# A nanobody against a Syntrophomonadaceae ferredoxin domain

The starting design was a nanobody that set all three CDR loops against a (2Fe-2S) ferredoxin domain-containing protein from Syntrophomonadaceae. All structures and binding effects described here were computed, and none was measured.

Target sequence: MKLRIKYCGGCNPIINRSKLVAAVRNELSKSVDVEIVDKDADVGLLVGGCHVCCPNLSQIEDQARQWVIVGGDLVDHLPVPTEQLPQIIAERIIQKQHPGS

Starting nanobody: EVQLVESGGGLVRAGGSLRLSCAASLRILDSVGIRLGWFRQDPGKEREFVAAIWAIIGETSYPDSVKGRFTISKDNARNAVYLQMNNLKPEDTAVYYCAVISYRRISYNEADYWGQGTQVTVSS

Backbone model:
Amino acid sequence: MKLRIKYCGGCNPIINRSKLVAAVRNELSKSVDVEIVDKDADVGLLVGGCHVCCPNLSQIEDQARQWVIVGGDLVDHLPVPTEQLPQIIAERIIQKQHPGS
Amino acid sequence: EVQLVESGGGLVRAGGSLRLSCAASLRILDSVGIRLGWFRQDPGKEREFVAAIWAIIGETSYPDSVKGRFTISKDNARNAVYLQMNNLKPEDTAVYYCAVISYRRISYNEADYWGQGTQVTVSS
């Protein structure tokens, strides 16, 4: 699976974005082989540090076929228990790697 | 090695209800990137997808033939999956199998691990 990872800033973070991404990659590695790429990705992961989700996805949207959007403890704009963030994000990424699912 | 044990099958009149259970070995519902599901099979036919649930995010899927009548659910604490079957029809008669479906299975007719099956018979 080809994964595009993009951090976005500009807000007061309620999460450590780099630590979260490392935990997500660890969860993914248990189930799927992941190659980090800058374009032509199967799935993109956009990570913001707070509930203000990054408004400029349109500038990078073509770098991946589908995106998982994280804003603090929101995943695709839905609240998630903080302790389950890495597992839920990883499963969303795996879910979206399948076209039409 | 995953082991799956189905229960709850039996004979029921048309319009009735049954609840199937599937107990899984290991903590399979804690695994990222798998679905648990139900399939059914008539003698001499291919297995037909009935329902699936994502282990972590809990999203469900159903074919049109059972949508609105069947509900899959999970209980992570009990490491179990359930199929609530309502408004049963004679065409729902089949052996029902619990299955584990990894992310690598694109087709709904494929799974990585299967249970032994439980018979459901719906009489008119």
């Amino acid at each position: 699976m080809k994964l595009r990872i993009k951090y976005c800033g500009g807000c007061n973070p309620i999460i450590n974005r780099s630590k979260l991404v490392a935990a997500v990659r660890n969860e993914l590695s248990k189930s799927v082989d992941v190659e980090i790429v800058d374009k032509d990705a199967d799935v993109g992961l956009l990570v913001g540090g707070c509930h203000v989700c990054c408004p400029n996805l349109s500038q990078i949207e073509d770098q991946a076929r589908q995106w998982v959007i994280v804003g603090g403890d929101l995943v695709d704009h839905l609240p998630v228990p903080t302790e389950q963030l890495p597992q839920i994000i990883a499963e969303r990424i795996i879910q979206k790697q399948h076209p039409g699912s | 090695e995953v082991q799956l044990v189905e229960s709850g099958g039996g004979l029921v009149r048309a319009g009735g209800s049954l609840r199937l259970s599937c107990a899984a070995s290991l903590r399979i519902l804690d695994s990222v990137g798998i679905r648990l599901g139900w399939f059914r099979q008539d003698p001499g036919k291919e297995r037909e997808f009935v329902a699936a649930i994502w282990a972590i995010i809990g999203e469900t899927s159903y074919p049109d033939s059972v949508k609105g009548r069947f509900t899959i659910s999970k209980d992570n604490a009990r490491n179990a999956v359930y199929l609530q079957m309502n408004n049963l029809k004679p065409e729902d008669t089949a052996v029902y199998y619990c299955a584990v479906i990894s992310y690598r299975r694109i087709s709904y007719n494929e799974a990585d691990y299967w249970g032994q099956g439980t018979q459901v018979t719906v009489s008119s």

Numbering is sequential along each chain and follows no antibody scheme. CDR1 and CDR2 lay along the target helix spanning Gln87 to Gln95, with backbone hydrogen bonds from binder Gly33, Ile56 and Ile57 converging on target Glu91. CDR1 and CDR3 also reached Ser31 on another target helix, and CDR3 extended to the target's loop residues Val32 and His98.

Every replacement was made in the nanobody, and each variant was compared with the baseline, the best design up to that point.

## The polar end of CDR2 and the CDR3 contact

E59Y sent computed binding sharply down. Binder Glu59 had formed a salt bridge with target Arg92 and a hydrogen bond to target Gln95, whereas the tyrosine variant could not be placed reliably. A bulky, neutral ring cannot pair charges with arginine, which may explain the loss.

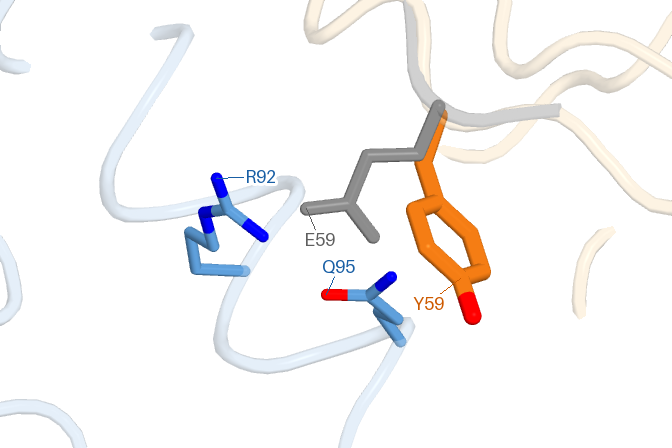
E59Y overlaid on the baseline pose near target Arg92 and Gln95, with the old side chain gray, the new one orange and target residues blue. Throughout, dashed lines are the polar contacts of just the one model drawn; the discussion ignores those that don't recur across predictions.

With E59Q+Y103F, the modelled interaction became much weaker. Glutamine kept the shape of binder Glu59 without its charge. Phenylalanine removed the hydroxyl of CDR3 Tyr103, a residue that had hydrogen-bonded to the backbone of target Ser31 and rested against target Val32, Ile94 and Gln97. No dependable complex emerged, and either replacement could have been responsible.

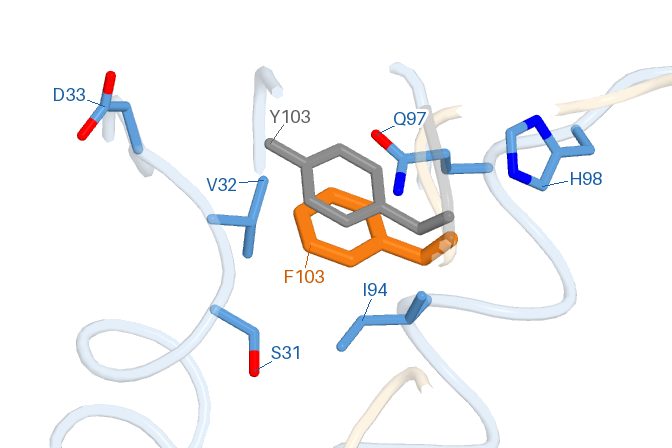
Y103F overlaid on the baseline pose among target Ser31, Val32, Ile94 and His98.

## CDR1 and CDR2 along the Glu91 helix

I56L was expected to hurt greatly. Binder Ile56 had fitted against target Gln87, Ile88 and Glu91, and with leucine the model found no convincing arrangement. The two residues are equally large and similarly hydrophobic, so isoleucine's branch near the backbone may have mattered for the fit or the loop's shape.

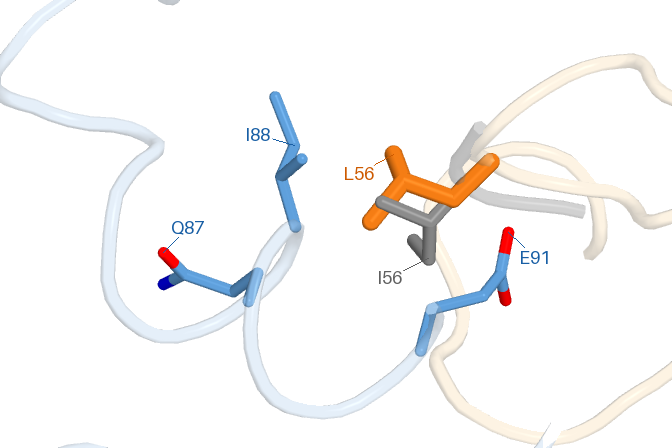
I56L beside target Gln87, Ile88 and Glu91.

V32W+I56R was far less likely to bind, by the model. Binder Val32 in CDR1 had sat against target Gln87, Ala90 and Glu91, close to the patch covered by binder Ile56. A large ring and a long, charged chain plausibly suited these compact sites poorly, but the pose was uncertain and their effects could not be separated.

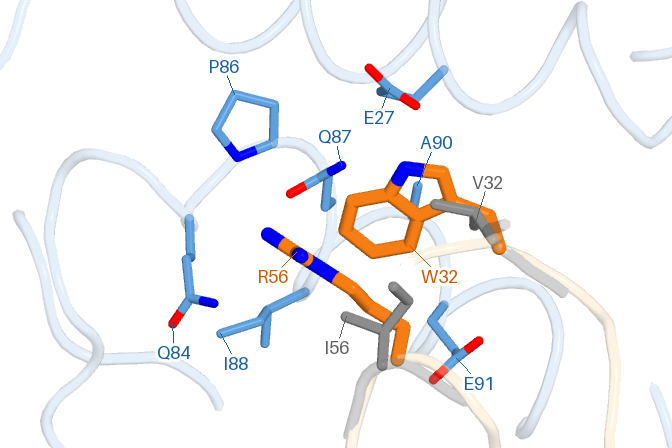
V32W+I56R overlaid on the baseline pose near target Glu27, Gln87, Ile88, Ala90 and Glu91.

V32A was also expected to be a much weaker binder, and it lacked a trustworthy pose. Alanine could in principle keep the backbone hydrogen bond to target Ser31, but would cover less of the surface around target Ala90. Valine's methyl groups therefore seemed important.

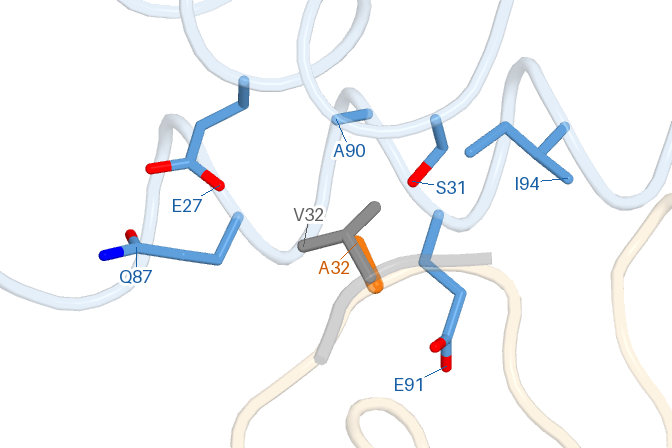
V32A near target Ser31, Gln87, Ala90 and Glu91.

For I56L+R104N, computed binding fell steeply and the placement was unresolved. Binder Arg104 in CDR3 had only grazed target Ser31. Since I56L had caused a large drop alone, this variant said little about the asparagine.

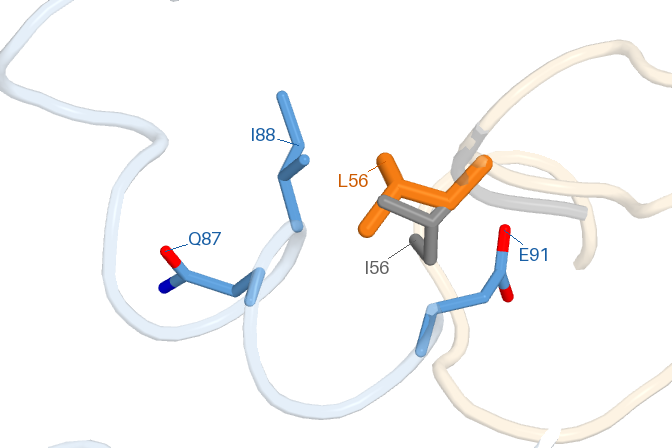
I56L, from the double variant, beside target Gln87, Ile88 and Glu91.

G33W made the modelled interaction much weaker. Binder Gly33 had brought the CDR1 backbone close enough to hydrogen-bond with target Glu91. The variant had no settled pose, perhaps because such a close approach left no room for an indole ring.

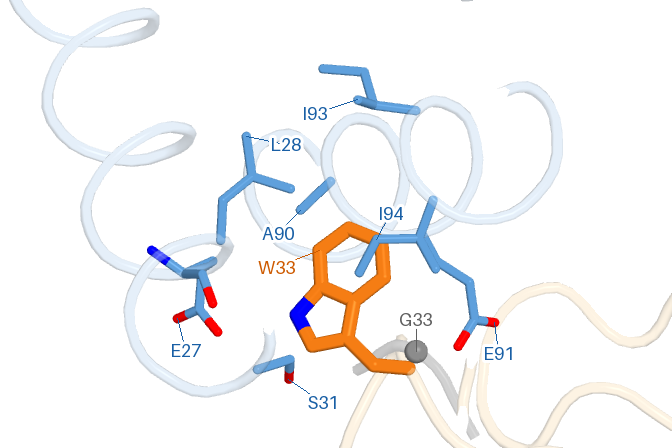
G33W overlaid on the baseline pose near target Ser31, Ala90, Glu91 and Ile94.

After W54F, the design was much less likely to bind, by the model. Binder Trp54 in CDR2 had lain across target Glu91, Ile94 and Gln95, and phenylalanine gave no reliable complex. The smaller ring may have covered too little of the helix, so aromatic character alone appeared insufficient.

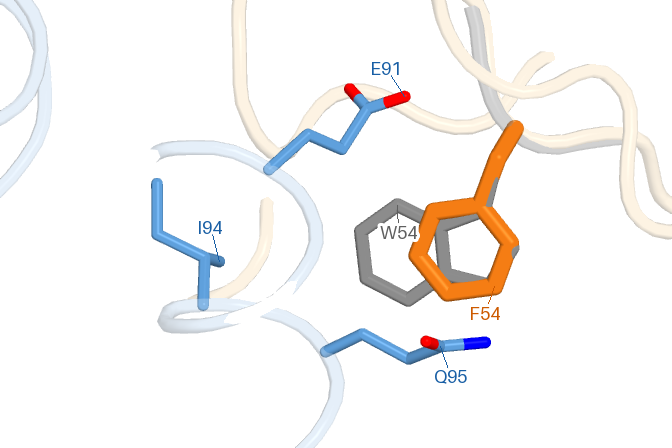
W54F overlaid on the baseline pose against target Glu91, Ile94 and Gln95.

V32H was expected to hurt badly. It put a flat, polar ring where the binder's valine had met target Gln87, Ala90 and Glu91, and the model could not position the result with confidence. Together with V32A, this suggested a site selective for both size and hydrophobicity.

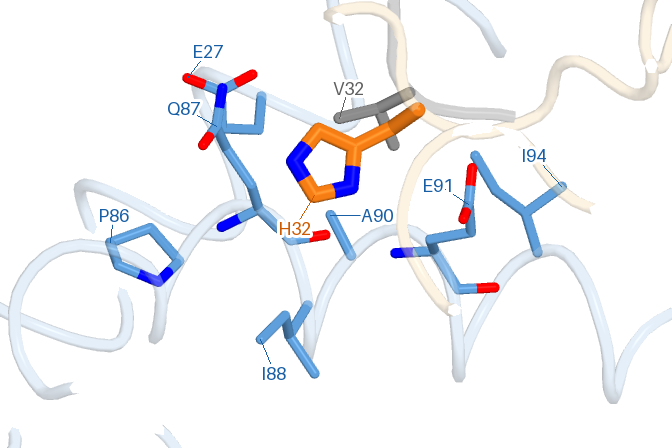
V32H overlaid on the baseline pose near target Gln87, Ala90, Glu91 and Ile94.

## The Arg92 salt bridge and the aromatic positions

With E59D, computed binding went up. Binder Asp59 kept both the salt bridge to target Arg92 and the hydrogen bond to target Gln95, so the contacts alone did not explain the gain. A shorter acid has less flexibility to lose on binding, which is one possible reason. This variant became the baseline.

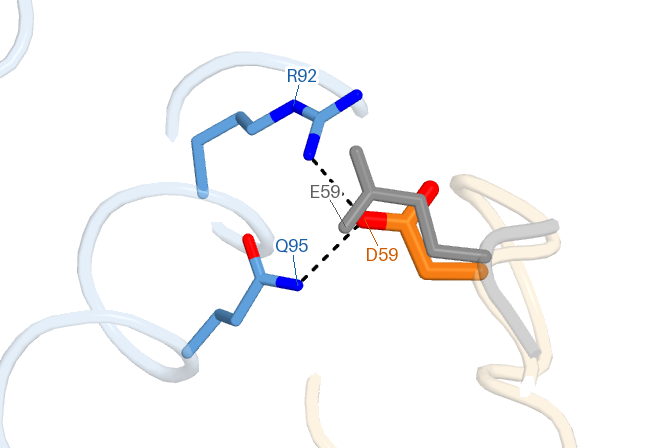
E59D facing target Arg92 and Gln95.

Y103W, added to that baseline, was expected to give a far weaker binder. Binder Tyr103 had here touched target Ser31 and Val32, with a backbone hydrogen bond to target His98. The tryptophan variant had no credible pose to show what had gone wrong, and it was set aside.

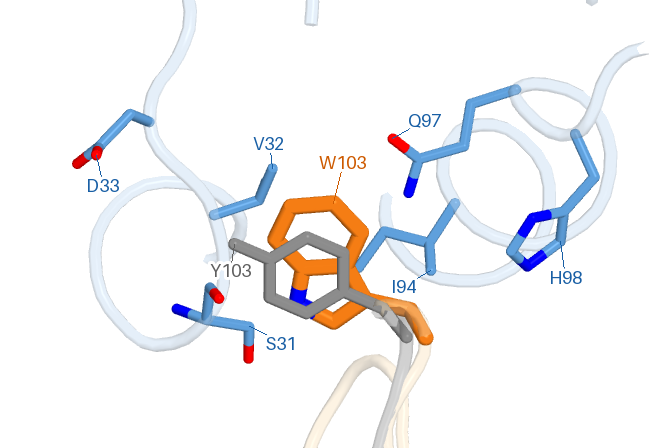
Y103W overlaid on the baseline pose among target Ser31, Val32, Ile94 and His98.

W54R drove computed binding far down. The nanobody adopted a different pose, in which its Arg54 formed a salt bridge with target Glu27 and a hydrogen bond to target Gln87, but also came near the like charge of target Lys30. These polar contacts apparently could not make up for tryptophan's broad cover of target Glu91, Ile94 and Gln95.

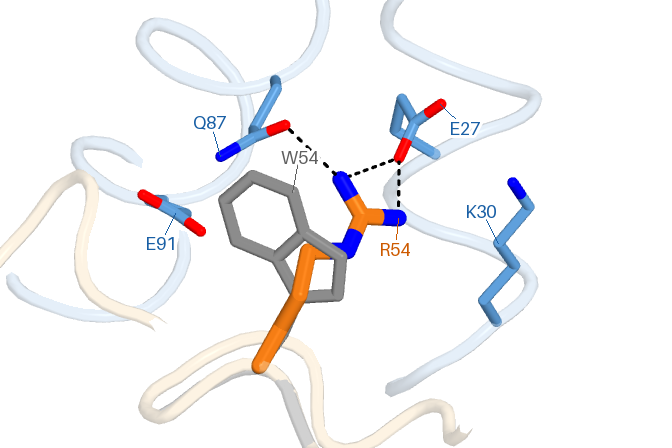
W54R near target Glu27, Lys30, Gln87 and Glu91, with the earlier binder overlaid on the variant's pose.

Under W54N the modelled interaction got weaker, though by less than with arginine. The pose again shifted, and binder Asn54 hydrogen-bonded to target Glu91. A small amide offered little of the ring's surface, which probably accounted for the loss.

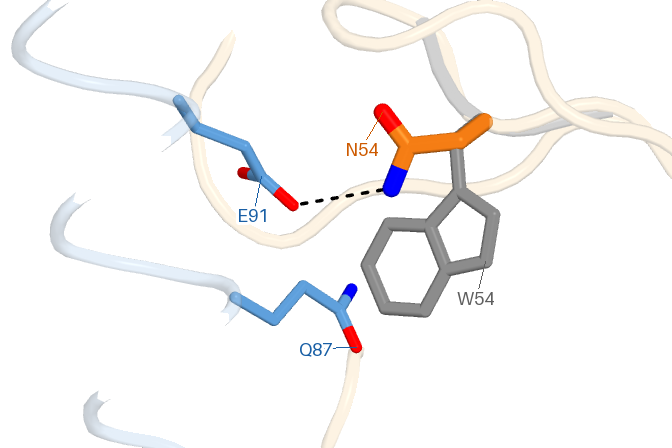
W54N near target Gln87 and Glu91, with the earlier binder overlaid on the variant's pose.

## The rim of the interface and its neighbours

I106E left computed binding about level. Binder Ile106 in CDR3 had only brushed target His98, and glutamate lay against it more fully. This peripheral position seemed to tolerate either a hydrophobic or a charged side chain. The baseline kept isoleucine.

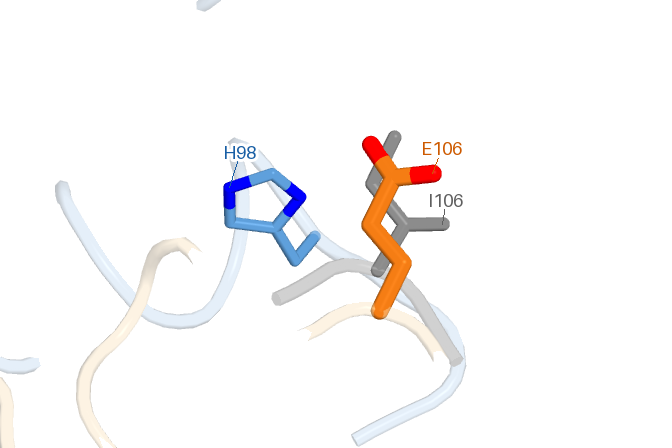
I106E beside target His98.

G33Y+W54Y was much less likely to bind, by the model. It added bulk where binder Gly33 approached target Glu91 and shrank the ring at binder position 54, leaving the placement in doubt. Both changes resembled earlier costly ones, but neither was tested alone.

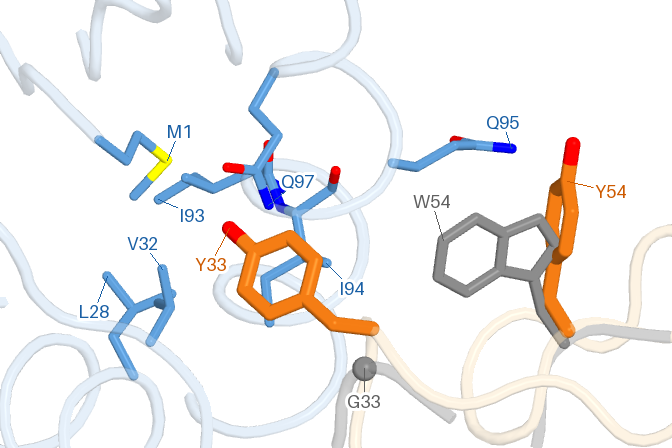
G33Y+W54Y overlaid on the baseline pose near target Val32, Ile93, Ile94 and Gln95.

Y103T was expected neither to help nor to hurt appreciably. Binder Thr103 gave up tyrosine's contacts with target Ser31, Val32 and His98 and settled against target Ile94. That hydrophobic contact may have compensated, suggesting that a ring was not essential here. Tyrosine stayed in the baseline.

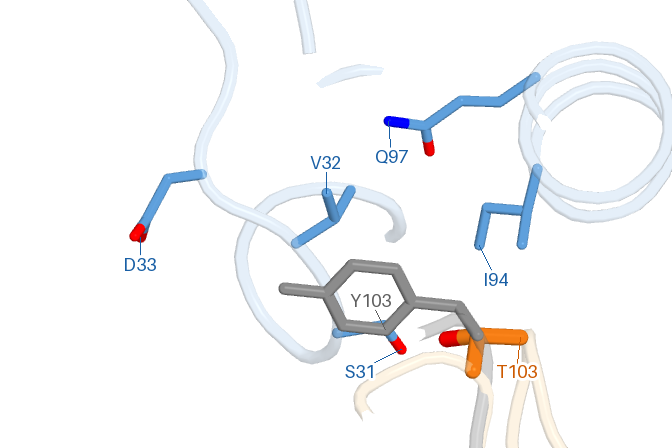
Y103T near target Ser31, Val32 and Ile94.

S31R+A55K strengthened the modelled interaction. Binder Ser31 in CDR1 had hardly reached target Glu91, whereas Arg31 lay along target Lys30 and hydrogen-bonded to its backbone. A long side chain can reach a backbone carbonyl even on a residue of like charge. In CDR2, Lys55 remained as marginal to target Glu91 as alanine had been, while binder Val32 gained contact with target Glu27 and Ile94. Arginine made the more visible change, but neither replacement was isolated, and both entered the baseline.

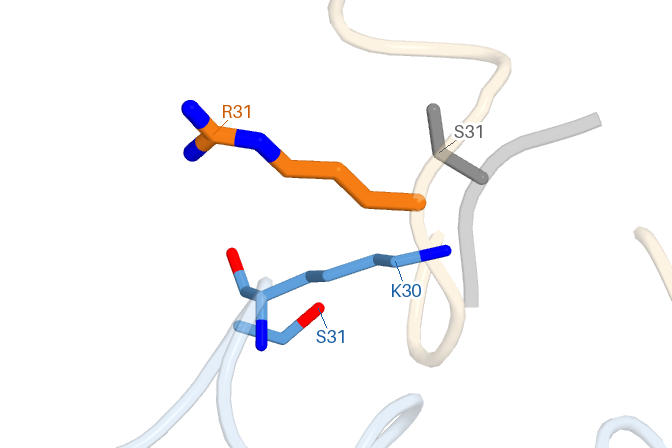
S31R beside target Lys30 and Ser31.

V32K brought computed binding down heavily. Binder Val32 was by then surrounded by target Glu27, Gln87, Ala90 and Ile94, and lysine yielded no dependable pose. Despite the nearby acid, a long, charged chain probably fitted this partly hydrophobic site poorly.

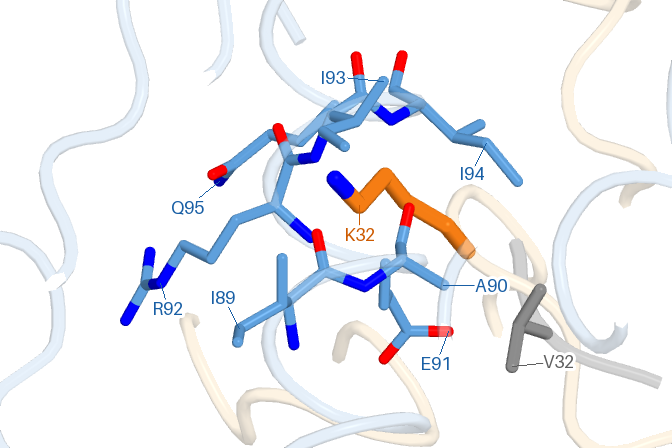
V32K overlaid on the baseline pose near target Ala90, Glu91 and Ile94.

Y103W, now combined with E59D+S31R+A55K, was expected to be a stronger binder and was kept. Like the tyrosine in this baseline, binder Trp103 touched target Ser31 and Val32, hydrogen-bonded to the backbone of target Ser31, and used its own backbone to bond with target His98. It lost the contact with target Ile94. These contacts did not explain the gain, but the earlier drop with the same replacement showed that its predicted effect depended on the rest of the binder.

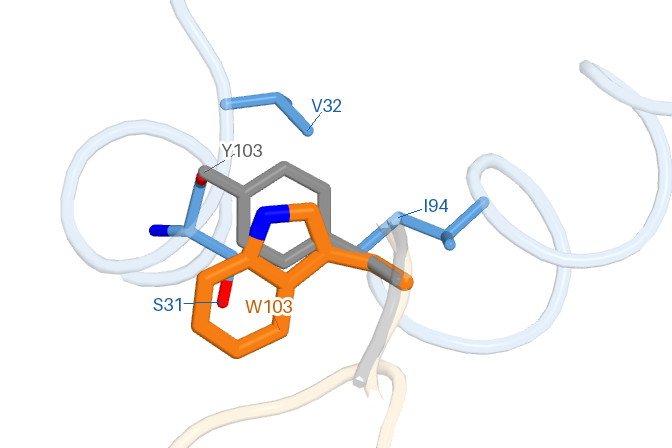
Y103W near target Ser31, Val32 and Ile94.

## The whole interface

The best design carried S31R+A55K+E59D+Y103W. Its computed binding was far above that of the start, and its interface was predicted with confidence.

Final nanobody: EVQLVESGGGLVRAGGSLRLSCAASLRILDRVGIRLGWFRQDPGKEREFVAAIWKIIGDTSYPDSVKGRFTISKDNARNAVYLQMNNLKPEDTAVYYCAVISWRRISYNEADYWGQGTQVTVSS

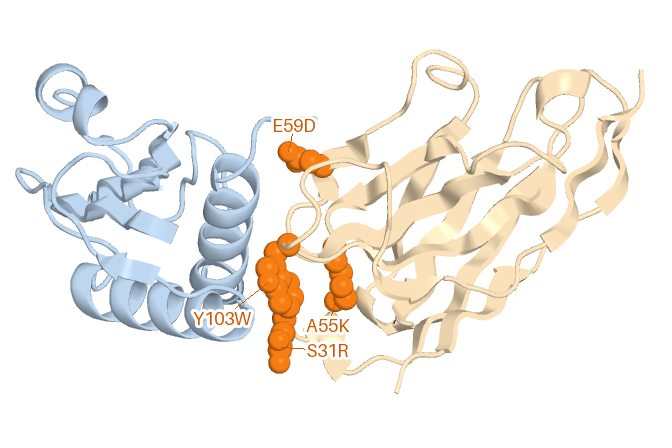
The final complex, with the target pale blue, the binder pale orange and the side chains that differ from the start as orange spheres.

The predictions favored a binder that gripped target Glu91 through the backbone of Gly33, Ile56 and Ile57 and covered the surrounding helix with closely fitted hydrophobic side chains. That meant a compact valine at binder position 32, glycine at 33, the broad ring of tryptophan at 54 and isoleucine at 56. Opposite target Arg92 and Gln95, they favored an acid at binder position 59, preferably aspartate.

The rim offered more freedom. Binder Arg31 and Lys55 were favored as a pair, Trp103 was favored only once that pair was present, and position 106 accepted an acid. The changes to avoid, by the model, were added bulk at binder position 33, loss of the charge at 59, and smaller, polar or differently shaped side chains at 32, 54 and 56, including swaps as mild as isoleucine to leucine.